# Side-chain swaps in a minibinder against a DUF6879 domain-containing protein

Let's begin with the surface the binder covered. On our target, a bacterial DUF6879 domain-containing protein, it ran from a helix bearing several phenylalanines, across a largely polar loop, to a helix rich in acidic residues. The binder was a three-helix protein of 63 residues.

Here is the target, possibly one domain of the full protein: MNRLQNTSNIINHLQYYSGASRFFSKFGDAWNAVKGQVLKLETRQYYREPGNPSFEALEAGDFYKALQILPEARSEDVDLYQSLSRRNVDFIRCRPIVKPITDYLRWELECYRFNASYGERIYFLERSSIFDELALHDFMVFDRCMAFVHDYDETGEIRGGWMTTEKSDIDTLLMLFSIIKADAVCYLNYPLE

And here is the starting binder: SAVEELASFQFRPSQGGAVLKKRAKELLRSGELSPEERALVKKMWRVMFGVDWDDVDAEDRRQ

Every structure and binding outcome you will meet came from computation, not experiment. A script chose the swaps, all in the binder, and each trial was compared with the best design so far, which I'll call the baseline.

## Trial 1: E4Q/M44W

E4, in the binder's first helix, hydrogen-bonded to the backbone of target A20 and S21 and to the S21 side chain. M44, in the third helix, rested on target F24. For E4Q/M44W, the predicted outcome was a large loss of affinity. The variant had no reliable placement, and I can't separate the lost charge from the added bulk.

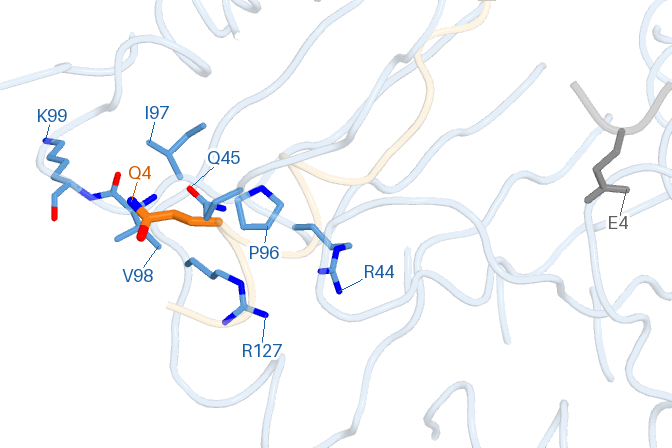
E4Q, old side chain gray and new orange, is overlaid on the earlier pose, with target residues including R44, Q45 and R127 in blue. Throughout, dashed lines are the polar contacts of just the one model drawn; the text goes by what most predictions agree on, which may be fewer bonds.

## Trial 2: G16N

G16, in the loop after the binder's first helix, only grazed target D77. Applied to this binder, G16N was predicted to benefit binding, and it entered the baseline. The asparagine hydrogen-bonded to target E49 and N52. Binder V19 also reached target A73, although binder F11 lost a backbone hydrogen bond to target K40. An amide can both donate and accept hydrogen bonds, which probably suited this polar patch.

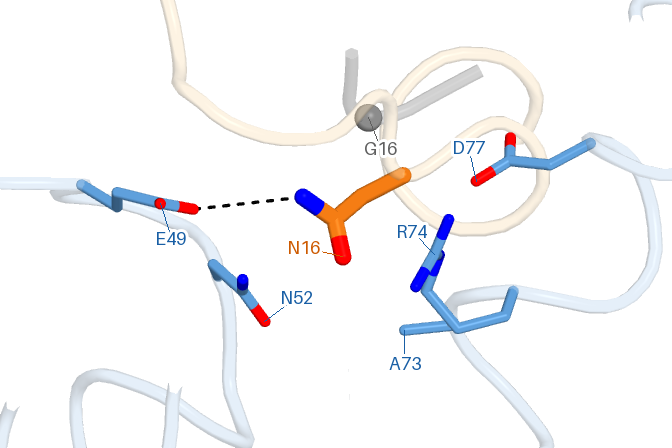
G16N is shown with target E49, N52, A73, R74 and D77.

## Trial 3: F11W

F11, at the end of the binder's first helix, nestled among target A20, F23, F27, H150 and I158, its backbone bonded to Y152. F11W likely made a far poorer binder than the baseline. No dependable complex emerged. My reading is that a pocket fitting a phenyl ring could not take the larger indole.

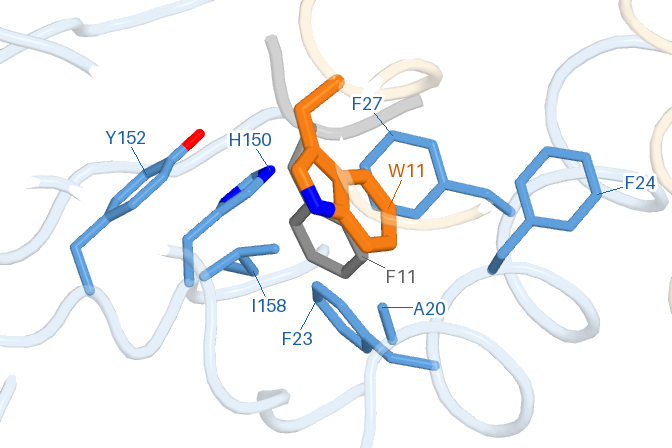
F11W appears with target A20, F23, F27, H150 and I158.

## Trial 4: M44V

In the baseline, binder M44 lay against target F24 and G28. With M44V in place, predicted binding fell. Valine kept F24 but lost G28, and binder V19 left target A73. The short, branched side chain probably lacked methionine's flexible reach.

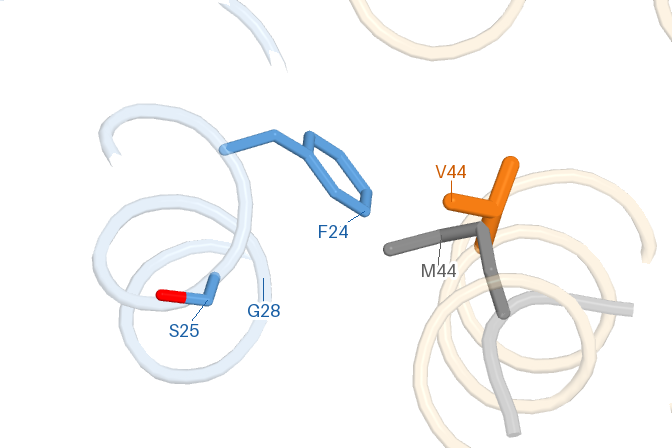
M44V is shown with target F24, S25 and G28.

## Trial 5: A7S

A7, in the binder's first helix, tucked its methyl group against target A20 and F24. With A7S, modelled binding went down sharply. Just one added hydroxyl left the binder without a convincing pose, which suggested a spot too tight or too nonpolar for it.

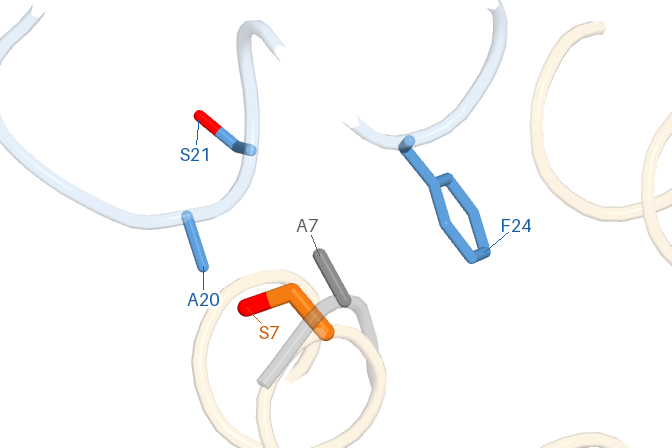
A7S is overlaid on the earlier pose with target A20, S21 and F24.

## Trial 6: A18F

A18, in the binder's second helix, touched target A73, and their backbones shared a hydrogen bond. For A18F, the prediction was a large loss of affinity. The ring contacted target E72, A73 and E76, and new contacts elsewhere included a salt bridge from binder K21 to target D79. But the backbone bond disappeared, as did binder V19's contact with A73. Perhaps the bulk pried apart two closely fitted helices.

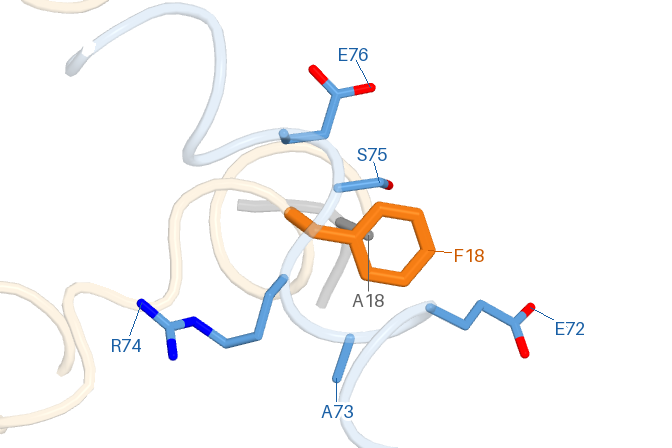
A18F appears with target E72 through E76.

## Trial 7: A7Q/V19T

Binder A7 sat against target A20 and F24, while V19, in the second helix, touched target N52, P53 and A73. Applied together, these swaps were predicted to be highly detrimental. The binder found no trustworthy position. Both swaps put polar groups where hydrocarbon had been, so either could have been responsible.

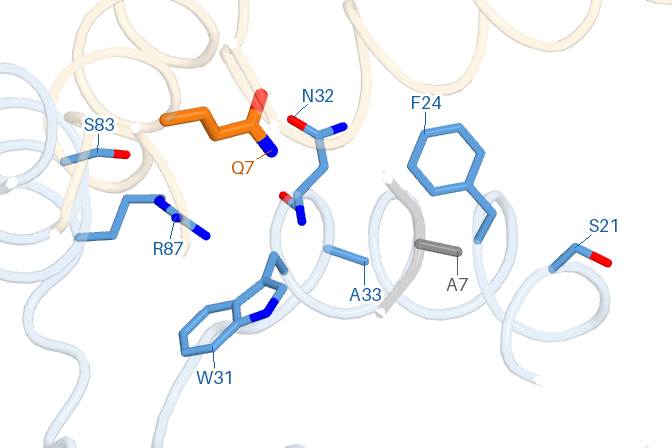
A7Q is overlaid on the earlier pose with target residues including S21, F24 and W31.

## Trial 8: G17P/M44W

G17 began the binder's second helix, its backbone hydrogen-bonding to target A73 and D77. Binder M44 met target F24 and G28. G17P/M44W likely gave a much weaker binder than the baseline, with no settled pose. Proline cannot donate a backbone hydrogen bond, and tryptophan may have crowded the target helix, but neither was tested alone.

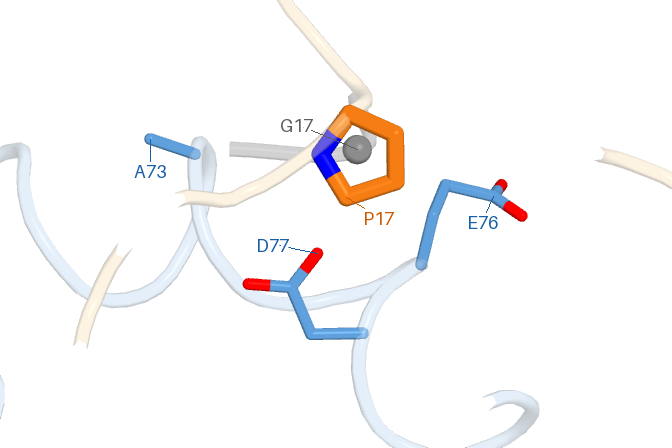
G17P is overlaid on the earlier pose with target A73, E76 and D77.

## Trial 9: N16D/A18I

Binder N16 hydrogen-bonded to target E49 and N52, and binder A18 fitted against target A73. With N16D/A18I in place, predicted binding fell steeply, and the placement became uncertain. Aspartate may have been repelled by E49, or isoleucine may have been too large.

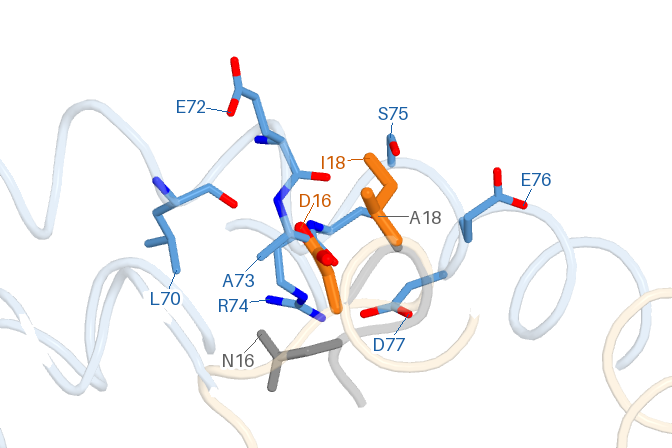
N16D/A18I is overlaid on the earlier pose with target L70 and E72 through D77.

## Trial 10: A7Y/Q15K

Binder A7 contacted target A20 and F24, and Q15, in the binder's loop, leaned on target L80. For A7Y/Q15K, computed binding went far down, leaving no credible complex. Tyrosine seemed an unlikely fit where even serine had been costly, though lysine's charge could also have mattered.

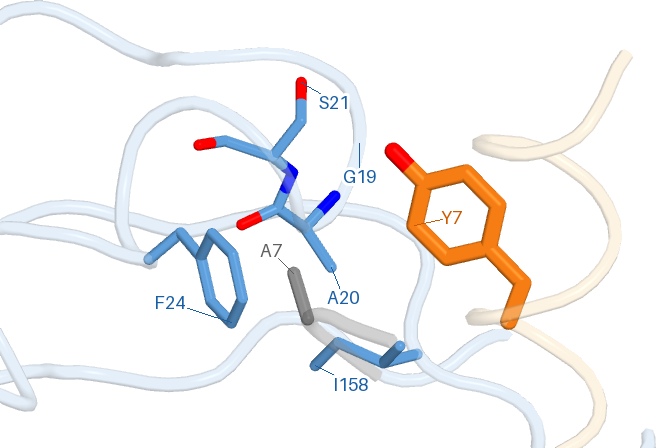
A7Y is overlaid on the earlier pose with target residues including A20, F24 and I158.

## Trial 11: E4Y/F49T

Binder E4 hydrogen-bonded to target A20 and S21, while F49, in the third helix, just brushed target E76. The predicted outcome of E4Y/F49T was a large loss of affinity, without a reliable pose. A carboxylate suits the exposed backbone amides at the start of a helix, and losing that cap was one plausible cause.

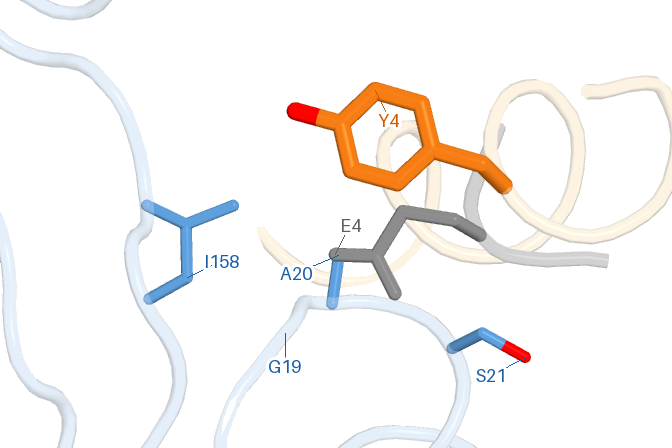
E4Y is shown with target G19, A20, S21 and I158.

## Trial 12: E4I/L40I

Binder E4 held that same helix end at target A20 and S21, and L40, in the third helix, lay on target F24 and S25. E4I/L40I was predicted to harm binding severely. The binder adopted a different pose: I4 skimmed target P50, while I40 met target S25, G28 and D29, its backbone bonding to N32. Removing glutamate's hydrogen bonds may have released an anchor, although the two effects were not separated.

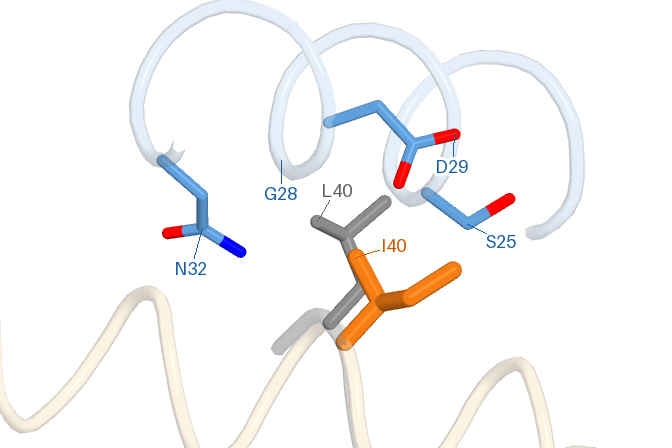
L40I appears with target S25, G28, D29 and N32, the old binder overlaid on the new pose.

## Trial 13: Q10M/N16A

Q10, in the binder's first helix, lay across target F24 and F27, while binder N16 bonded to target E49 and N52. Q10M/N16A likely produced a far poorer binder, and its position was unresolved. Alanine could not make asparagine's side-chain hydrogen bonds, which offered one explanation. Methionine's part remained unknown.

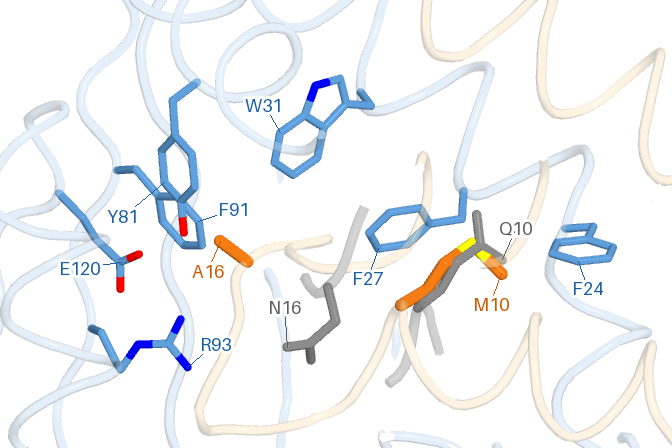
Q10M/N16A is shown with target residues including F24, F27 and W31.

## Trial 14: E4I/A7N

Binder E4 and A7 both touched target A20, with E4 also bonding to target S21 and A7 reaching target F24. With E4I/A7N in place, expected binding dropped sharply. No firm pose emerged. Both swaps plausibly mismatched their surroundings, one removing hydrogen bonds and the other putting an amide into a snug nonpolar contact.

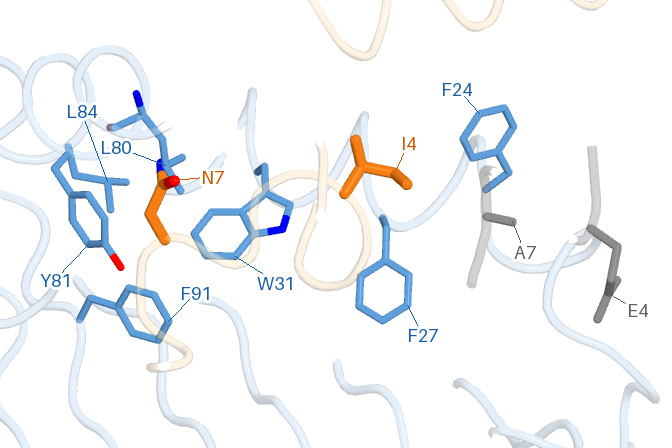
E4I/A7N is overlaid on the earlier pose with target residues including F24, F27 and L80.

## Trial 15: A18R

Binder A18 sat backbone to backbone with target A73, on the acidic helix. For A18R, modelled binding went down. Despite its complementary charge, arginine found no lasting partner. Binder N16 lost its bond to target E49, and binder V19 lost target A73. As with phenylalanine, size was the likely problem.

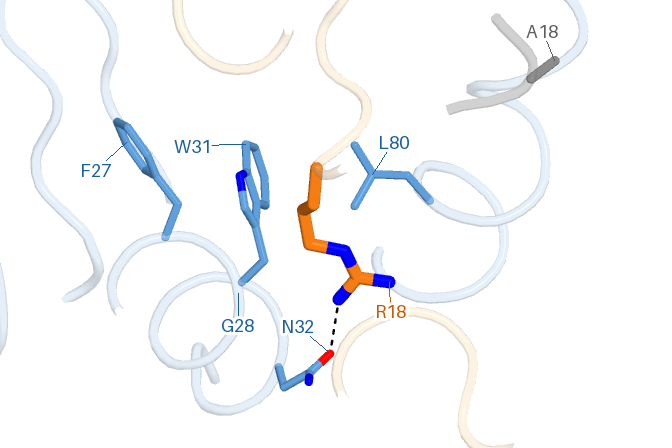
A18R appears with target F27, G28, W31, N32 and L80, the old binder overlaid on the new pose.

## Trial 16: R23K/R46H

Neither R23, in the binder's second helix, nor R46, in its third, touched the target consistently. For R23K/R46H, the predicted outcome was a gain of affinity, and both swaps joined the baseline. K23 reached target G51, while H46 had no stable partner. Binder E5 and A7 gained target P50 and S21, respectively, but other contacts went, including binder N16's bond to target E49. These mixed changes did not clearly explain the gain.

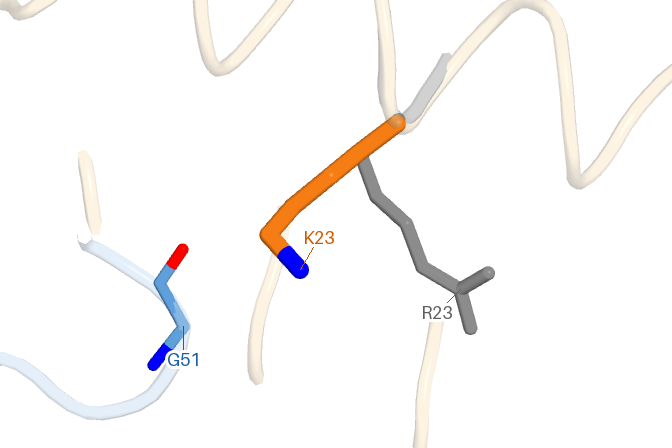
R23K is shown with target G51.

## Trial 17: R12Q/F49H

R12, in the binder's loop, lay along target E49 and P50 and hydrogen-bonded to the P50 backbone. Binder F49 by now had no persistent contact. R12Q/F49H was predicted to be strongly beneficial, and both swaps were carried forward. Q12 kept the E49 contact and the P50 bond, while H49 added a hydrogen bond to target D79. Nearby, binder F9 and P13 gained target G51 and E49, respectively. A polar ring plausibly suited the acidic helix, and glutamine may have let the loop settle, but the credit belonged to the pair.

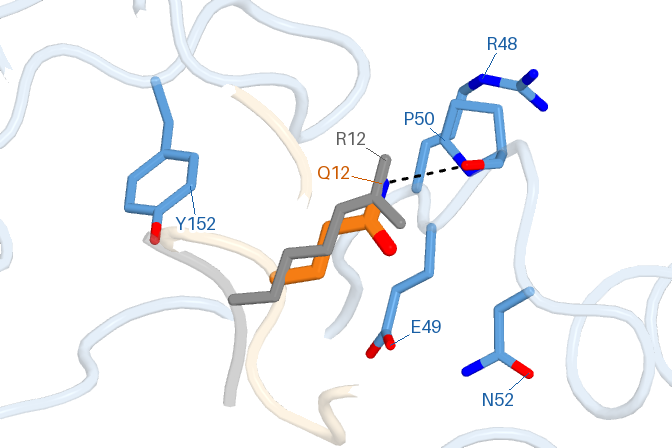
R12Q appears with target R48, E49, P50, N52 and Y152.

## Trial 18: Q15P/A18K

Q15, in the binder's loop, lightly brushed target E49, N52, R74, D77 and L80, and binder A18 still held target A73. With Q15P/A18K, predicted binding went down steeply, and no dependable pose remained. Proline may have distorted the loop, while lysine again put a long side chain at position 18.

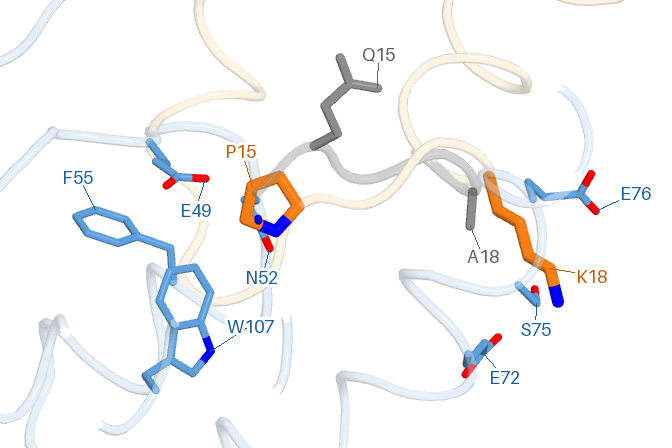
Q15P/A18K is overlaid on the earlier pose with target residues including E49, N52, E72 and E76.

## What this target wanted from a binder

The best design came from trial 17 and carried R12Q/G16N/R23K/R46H/F49H. It was predicted to bind far better than the start, with a confidently modelled interface.

Here is its sequence: SAVEELASFQFQPSQNGAVLKKKAKELLRSGELSPEERALVKKMWHVMHGVDWDDVDAEDRRQ

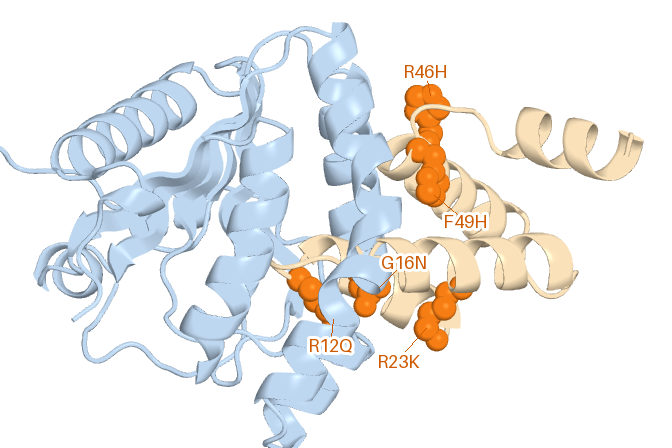
The whole final complex shows the target in pale blue and the binder in pale orange, with side chains changed from the start as orange spheres.

So what should you take away? At the target's aromatic helix, the predictions favored phenylalanine at binder position 11, a small alanine at 7 and a flexible methionine at 44. Glutamate at 4 appeared to cap that helix, although it was only ever replaced alongside another swap.

Along the target's polar loop and acidic helix, they favored neutral hydrogen-bonding side chains on the binder: asparagine at 16 and, as a pair, glutamine at 12 with histidine at 49. Binder G17 and A18 brought the backbone close to target A73. In the final model, binder K21 and K43 also formed salt bridges with target E76 and D29, respectively, and binder H46 bonded to target N32, though none of these was tested on its own.

The predictions argued against enlarging binder F11, shortening M44, adding size or polarity at A7, or putting bulk at A18, even with a complementary charge. They favored keeping those close fits and adding polar contacts around them.